# Side-chain swaps in a minibinder against a CobW/HypB/UreG domain protein

The target was a CobW/HypB/UreG nucleotide-binding domain-containing protein from Eubacteriales.

Target sequence: MTVYAITFYLSEDSHSCGCDSHDHNHDHEHHHHHRDDYDIIATIKSLGAWANFMPDSYLLKTDVSANEISEKIKAFLQPNDLLFVTKVDKDDVASLTPGVVDWIKA

Starting binder sequence: NRRREEEREAEREAQIFIKILRGGYGDSPLVRELAERIRNAPGLTKADFREMDKHLENDPLRRPEENLRRTFEKVEEFIRRKQAQ

Folding the sequences together gives this model.
């Protein structure tokens, strides 16, 4: 099992024409077209042992490669989205969040 | 037919959800009990699994048993509420 850190950034929805959302009150923040991240998160969680250690960021213990993880997540991304997947070196990692390093080494 | 496809899709989503539970919380008696509850809960849809999953957490700041307890409570309450409709 290899430990990966995965982080993603979903841009605002590029199909934000907004033509069907005009019947809401004017302070409805959902008009920002927040991206549904379910399929990305479910994909990560389905590949092995997982922890959500920062916003939009996961640790994953899995037997698949970083490229394979990236390809599986890519199916749910739009052109302006960002994705980063890296193997974590268990012997050279640090976090201000208690328990993160312990989770990586366990 | 459409109803059969929806049932197959719900079955696939249930298996994915159970896999997610094991990935987050390990293989323990509580995880097995929750998986059994999922398998035996009639009428859960793809949308139901999406709703349950969006609140699942495995936060390294918490003790592992606390993460599992929180998830168990949330999923049990969701299933109970759904069955009361």
């Amino acid at each position: 099992m290899t430990v990966y850190a995965i982080t993603f950034y979903l841009s605002e929805d590029s199909h934000s024409c907004g033509c069907d959302s005009h019947d809401h009150n004017h302070d409805h923040e959902h008009h920002h077209h927040h991206r549904d991240d379910y399929d990305i998160i479910a994909t990560i969680k389905s590949l092995g042992a997982w922890a959500n250690f920062m916003p939009d960021s996961y640790l994953l213990k899995t037997d698949v490669s970083a490229n394979e993880i990236s390809e599986k997540i890519k199916a749910f991304l739009q052109p302006n989205d960002l994705l980063f997947v890296t193997k974590v070196d268990k012997d050279d990692v640090a976090s201000l969040t208690p328990g993160v390093v312990d989770w990586i080494k366990a | 037919n459409r109803r059969r496809e929806e049932e197959r899709e719900a079955e696939r989503e249930a298996q994915i959800f159970i896999k997610i539970l094991r990935g987050g919380y390990g293989d323990s008696p509580l995880v097995r009990e929750l998986a059994e509850r999922i398998r035996n809960a009639p009428g859960l849809t793809k949308a139901d699994f999406r709703e349950m999953d969006k609140h699942l957490e495995n936060d390294p700041l918490r003790r592992p048993e606390e993460n599992l307890r929180r998830t168990f409570e949330k999923v049990e309450e969701f299933i109970r509420r759904k069955q009361a409709q």

All structures and binding effects here were predicted by computer, and none was measured.

## 1. K19S and R50T

Binder K19, in helix 1, hydrogen-bonded to the backbone of target S46. Binder R50, in helix 3, formed salt bridges with target D36 and D39 and leaned on Y38. Once both swaps were introduced, predicted binding became weaker, and no reliable complex emerged. Removing positive charge beside the target's aspartates may have hurt, though neither swap was tested alone. The starting design remained the baseline.

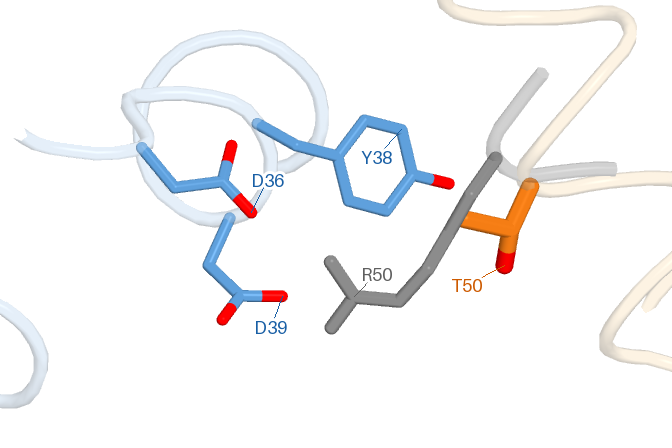
R50T beside target D36, Y38 and D39, with the old side chain gray, the new one orange and target residues blue. Here and below, any dashes link polar atoms that lie close in one sampled model; some don't hold up in repeat predictions, and the text doesn't count them.

## 2. N58L

Binder loop residue N58 hydrogen-bonded to target N52 and the W50 backbone, and rested against W50 and A51. The swap modeled here, N58L, appeared to impair binding and was dropped. The binder's placement became uncertain. Leucine resembles asparagine in size but has no side-chain hydrogen-bonding groups, suggesting that this site needed polarity.

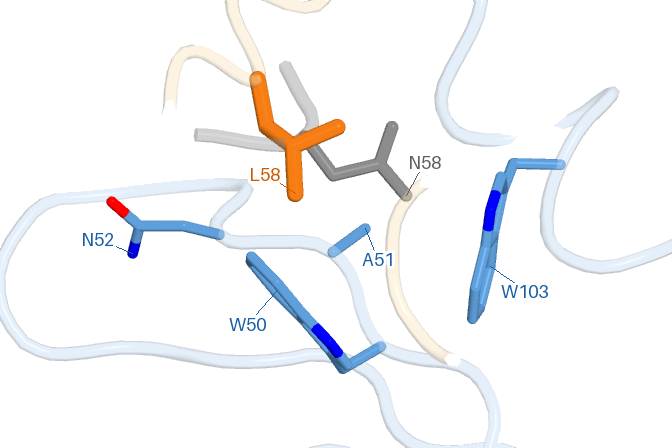
N58L near target W50, A51, N52 and W103.

## 3. G24P, D53P and L56M

Binder G24, in helix 1, grazed target W50. Binder D53, in helix 3, touched target Y38 and formed a salt bridge with K45, while binder loop residue L56 contacted target K45 and W50. This candidate was predicted to bind far less tightly than the baseline and had no dependable pose. Proline lacks a backbone amide hydrogen, so the new prolines may have disrupted their helices.

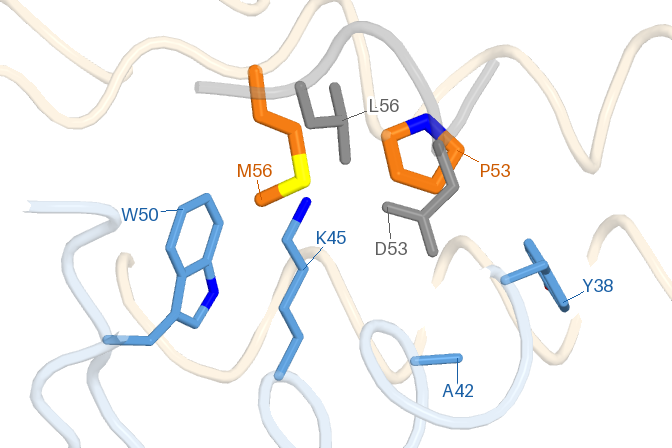
D53P and L56M with target Y38, A42, K45 and W50.

## 4. I20D and E57Q

Binder I20, in helix 1, nestled among target A42, K45, S46 and W50, its backbone hydrogen-bonding to W50. Binder loop residue E57 only brushed target W50 and N52. The modeled complex held together less tightly than the baseline, and its geometry was unresolved. Burying a charge in place of a hydrophobic side chain was the likelier cause.

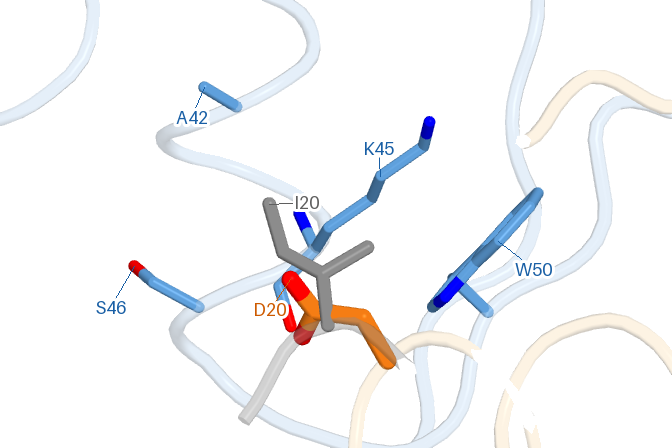
I20D among target A42, K45, S46 and W50.

## 5. G23M and L56R

Binder G23, in helix 1, shared a backbone-to-backbone hydrogen bond with target W50, and binder L56 lay against the same tryptophan. For this pair of swaps, predicted binding was much lower, with no trustworthy arrangement of the chains. Either larger side chain could have crowded the approach to target W50.

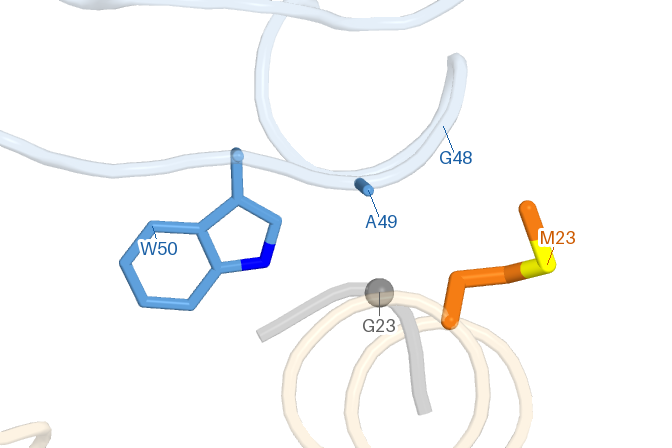
G23M, laid onto the earlier design's pose, near target G48, A49 and W50.

## 6. D53L and N58I

Binder D53 paired with target K45, and binder N58 hydrogen-bonded to target W50 and N52. Once both were made hydrophobic, the design became a weaker binder in the prediction and could not be placed reliably. Losing the polar side chains probably cost more than any added packing repaid.

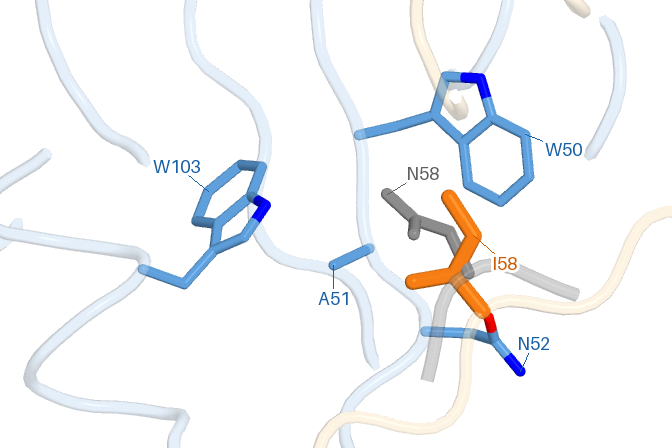
N58I near target W50, A51, N52 and W103.

## 7. N67A

Binder N67, in helix 4, had no lasting contact with the target. When modeled, N67A appeared to enhance binding, and this candidate became the baseline. A67 made no steady contact either, and backbone hydrogen bonds from binder L56 to target K45 and from binder N58 to target N52 disappeared. The contacts did not explain the gain, although alanine may have stabilized the helix.

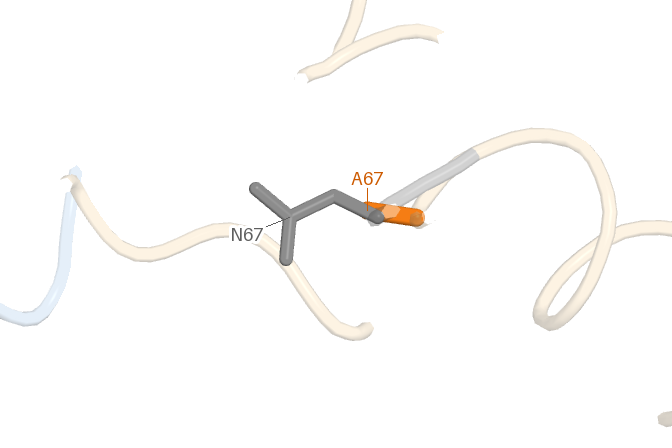
N67A, with no target residue close enough to be drawn.

## 8. K19Q and P60N

Binder K19 touched and hydrogen-bonded to target S46, while binder loop residue P60 sat against target A51, F53, G99 and V100. This candidate was predicted to bind about as tightly as the baseline and was not kept. Binder Q19 only skimmed target S46, and binder N60 touched target A51 and hydrogen-bonded to the W50 backbone. Binder L56 and N58 lost contacts with that tryptophan, so gains and losses may have canceled.

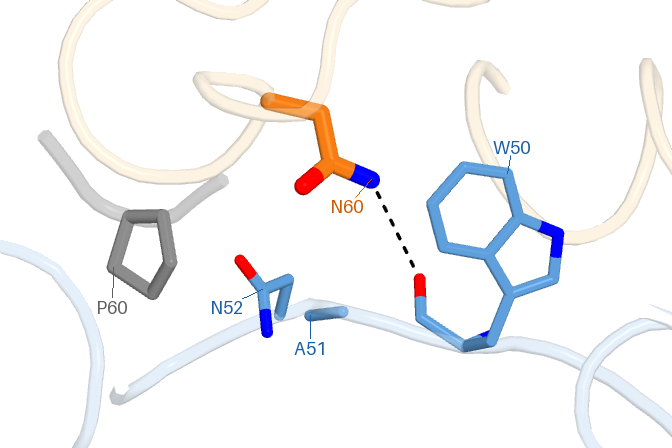
P60N, with the old binder laid onto the new pose, beside target W50, A51 and N52.

## 9. I20V, D59E and L61I

Binder I20 occupied its site between target A42, K45, S46 and W50. In the binder loop, D59 grazed target N52, and L61 touched target T97 and P98. The resulting complex was predicted to be looser than the baseline. Binder V20 no longer reached target A42 or S46, binder E59 had no stable partner, and binder I61 moved to target A51, G99, V100 and W103. Valine may have underfilled its site, though the loop changed too.

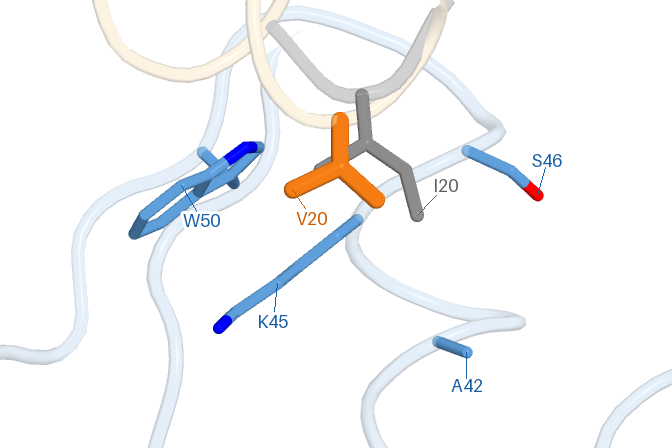
I20V among target A42, K45, S46 and W50.

## 10. I20Y

Binder I20 bridged target W50 and the helix carrying A42, K45 and S46. For I20Y alone, computed binding was far lower, and no credible pose was found. The aromatic ring was probably too bulky for a space that fitted isoleucine.

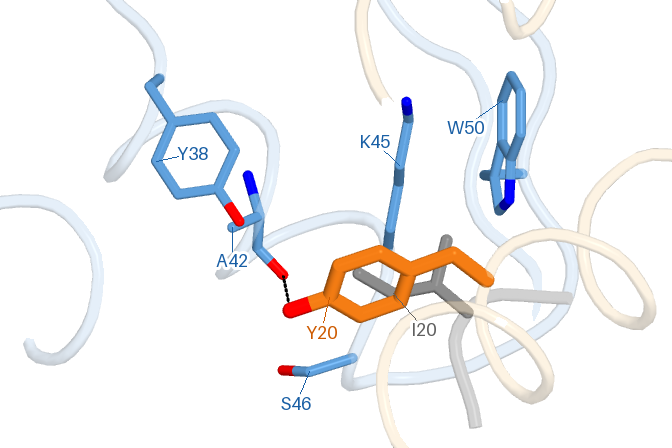
I20Y with target Y38, A42, K45, S46 and W50.

## 11. G23I

Binder G23 met target W50 backbone to backbone. Once G23I was introduced, the binder was predicted to bind more weakly. The isoleucine touched target S46 and G48, but binder K19 lost its hold on target S46, and binder I20 its hydrogen bond to target W50. Glycine apparently allowed a close approach that a large side chain obstructed.

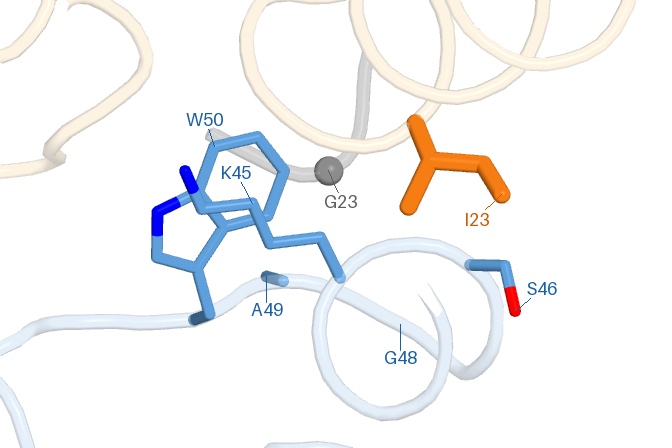
G23I near target K45, S46, G48, A49 and W50.

## 12. E13H and D59N

Binder E13, in helix 1, lightly touched target Y38, as binder D59 did target N52. Modeled together, the swaps appeared to enhance binding greatly, and both joined N67A in the baseline. Contacts stayed faint: binder H13 with target Y38 and D39, and binder N59 with target N52 and F53. In helix 3, binder K46 gained packing against target Y38, and binder R50 against target D36. Removing negative charges may have eased repulsion from this acidic target, but neither swap could be credited separately.

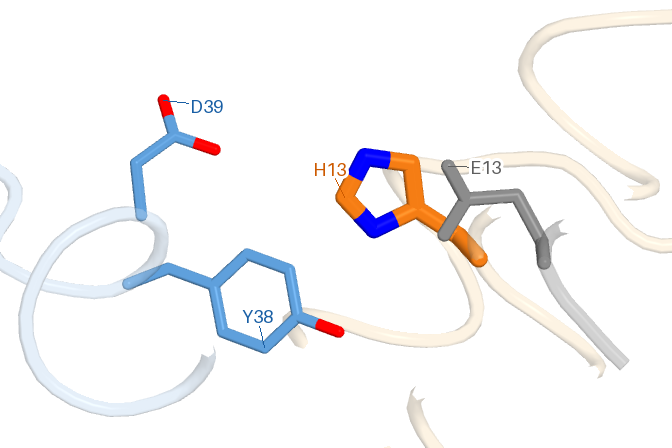
E13H beside target Y38 and D39.

## 13. R12E and D53H

Binder R12, in helix 1, had no steady target partner, whereas binder D53 touched target Y38 and paired with K45. This candidate was expected to bind less tightly than the baseline. Binder E12 remained unengaged. Binder H53 lay against target Y38, I41 and K45, with a hydrogen bond replacing the salt bridge. That exchange, or the added negative charge on helix 1, could explain the decline.

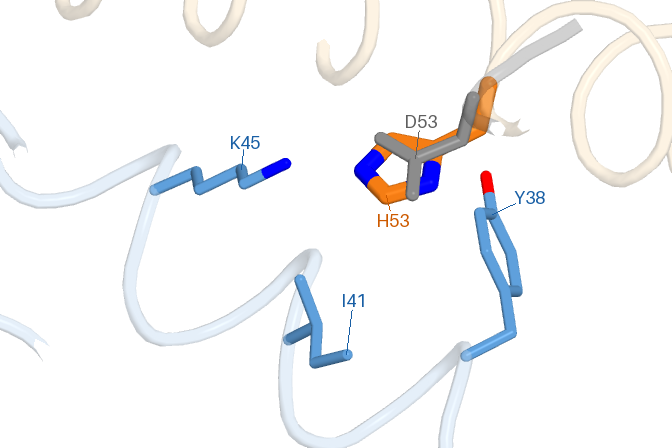
D53H with target Y38, I41 and K45.

## 14. K19R, F49V and D53T

Binder K19 rested on target S46. In binder helix 3, F49 grazed target Y38, and D53 engaged target Y38 and K45. The predicted complex was much weaker than the baseline. Binder R19 still touched target S46 and binder V49 pressed against target Y38, but binder T53 had no consistent contact. The missing salt bridges, including that between binder K46 and target D39, probably contributed.

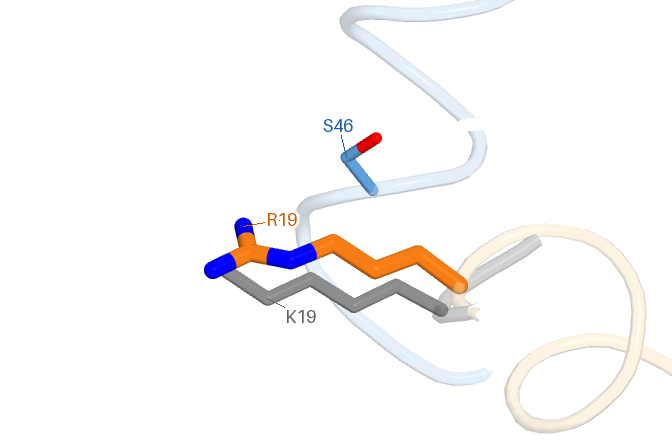
K19R beside target S46.

## 15. L21V and D53L

Binder L21, in helix 1, made no regular target contact, while binder D53 supplied the salt bridge to target K45. For these swaps, modeled binding was far lower. Binder V21 stayed out of the interface, binder L53 touched target Y38 and A42, and binder K46 lost target Y38 and D39. Hydrophobic contact seemed a poor substitute for charge pairing, although L21V might also have disturbed the fold.

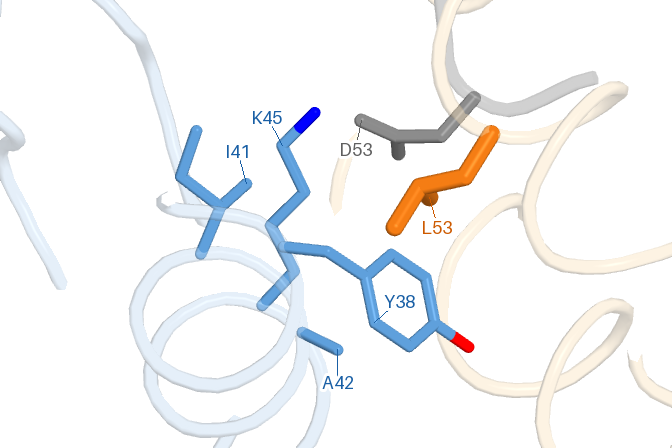
D53L with target Y38, I41, A42 and K45.

## 16. I20R and L61I

In this baseline, binder I20 sat against target A42, K45 and W50, and binder L61 had no persistent contact. Once both were swapped, predicted binding became much weaker. Binder R20 hydrogen-bonded to target Y38 and S46 but stopped packing against W50, while binder I61 reached target A51, G99, V100 and W103. Binder K46 again lost its partners. The new contacts apparently could not replace isoleucine's hydrophobic fit at position 20.

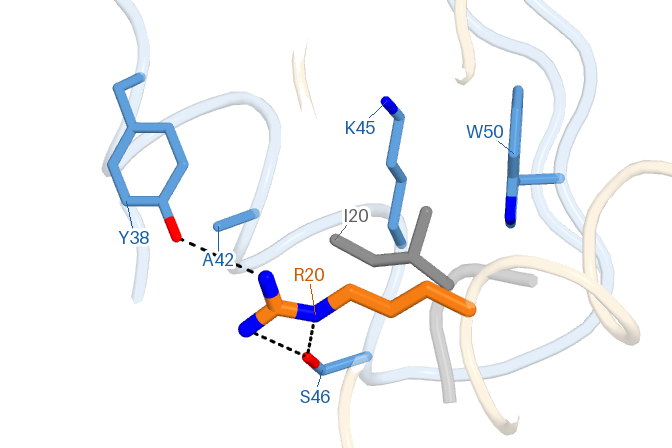
I20R among target Y38, A42, K45, S46 and W50.

## 17. I20V and L56Y

Binder I20 and L56 both lay against target W50, with the isoleucine also reaching target A42 and K45. In the model, these swaps appeared to impair binding severely. Both new residues still touched target W50, but binder V20 fell short of target A42. A cavity at position 20 or crowding at 56 was possible, though the modest contact changes did not explain so large a drop.

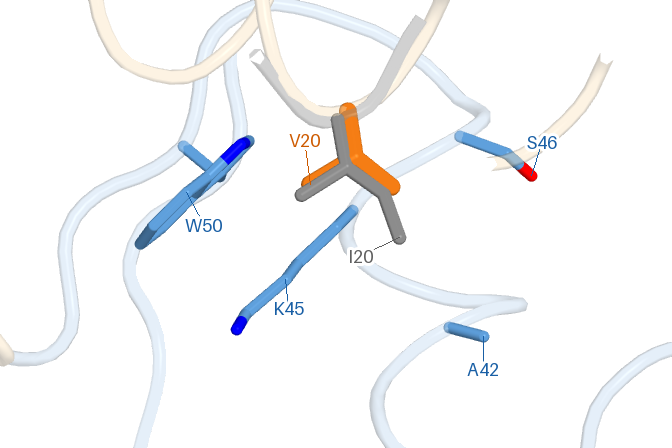
I20V near target A42, K45, S46 and W50.

## 18. G23M and G24W

Binder G23 hydrogen-bonded to target W50, which binder G24 just brushed. This candidate was predicted to bind far less tightly than the baseline, and its pose was uncertain. As with the other replacements of G23, added bulk probably kept helix 1 from settling against the target strand.

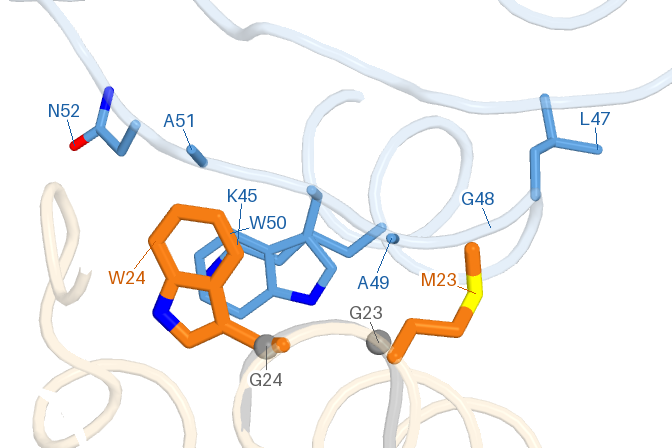
G23M and G24W, laid onto the earlier design's pose, near target K45 and L47 through N52.

## 19. L56V, N58D and P64D

In the binder loop, L56 touched target W50, N58 by now only grazed target N52, and P64 had no steady partner. The complex was predicted to be tighter than the baseline, and all three swaps were kept. Binder V56 stayed against target W50, and binder D64 remained unengaged. Binder D58 formed a salt bridge with target K45, touched W50 and N52, and shared a backbone hydrogen bond with N52. The new charge pair was a plausible contributor, but no candidate isolated it.

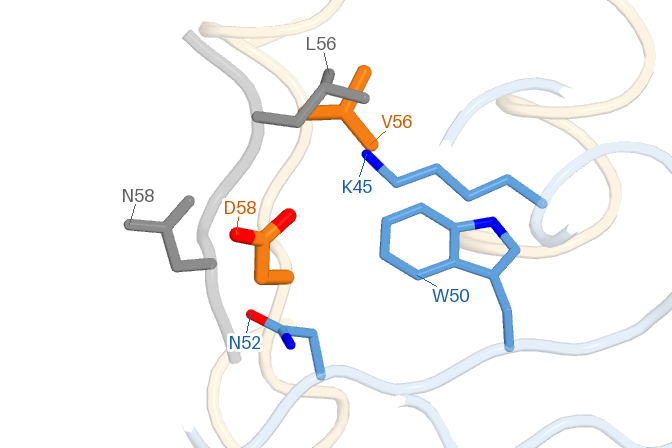
N58D and L56V with target K45, W50 and N52.

## The final design and what the predictions favored

The best design was candidate 19, carrying E13H, L56V, N58D, D59N, P64D and N67A. Its predicted binding was far better than that of the starting design, and its interface was modeled with confidence.

Final binder sequence: NRRREEEREAERHAQIFIKILRGGYGDSPLVRELAERIRNAPGLTKADFREMDKHVEDNPLRRDEEALRRTFEKVEEFIRRKQAQ

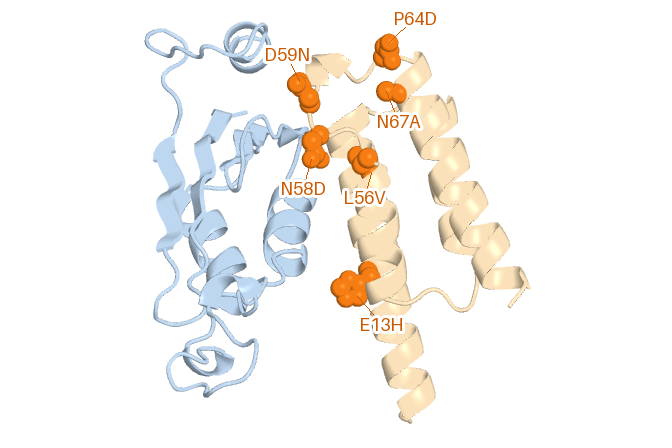
The whole final complex, with the target pale blue, the binder pale orange and side chains that differ from the start as orange spheres.

The predictions favored a close fit around target W50. In binder helix 1, that meant isoleucine at 20 and glycine at 23, both hydrogen-bonding to the tryptophan through their backbones. Every candidate with a smaller, aromatic or charged residue at 20, or a bulky one at 23, fared worse.

They also favored complementary charges along the target helix. Binder K46 and R50 paired with target D39 and D36, respectively, and lay against Y38, while binder D53 and D58 both paired with target K45. Every candidate replacing D53 lost ground, though each carried other swaps too.

In the binder loop, the favored design had a compact hydrophobic residue at 56 and a small polar one at 58, with N59, P60 and L61 covering target A51, F53, G99 and W103. Outside the main contacts, alanine at 67 and the E13H and D59N pair improved predicted binding. The predictions argued against hydrophobic residues at 58, against trading salt bridges for packing and, more tentatively, against prolines in the contacting helices.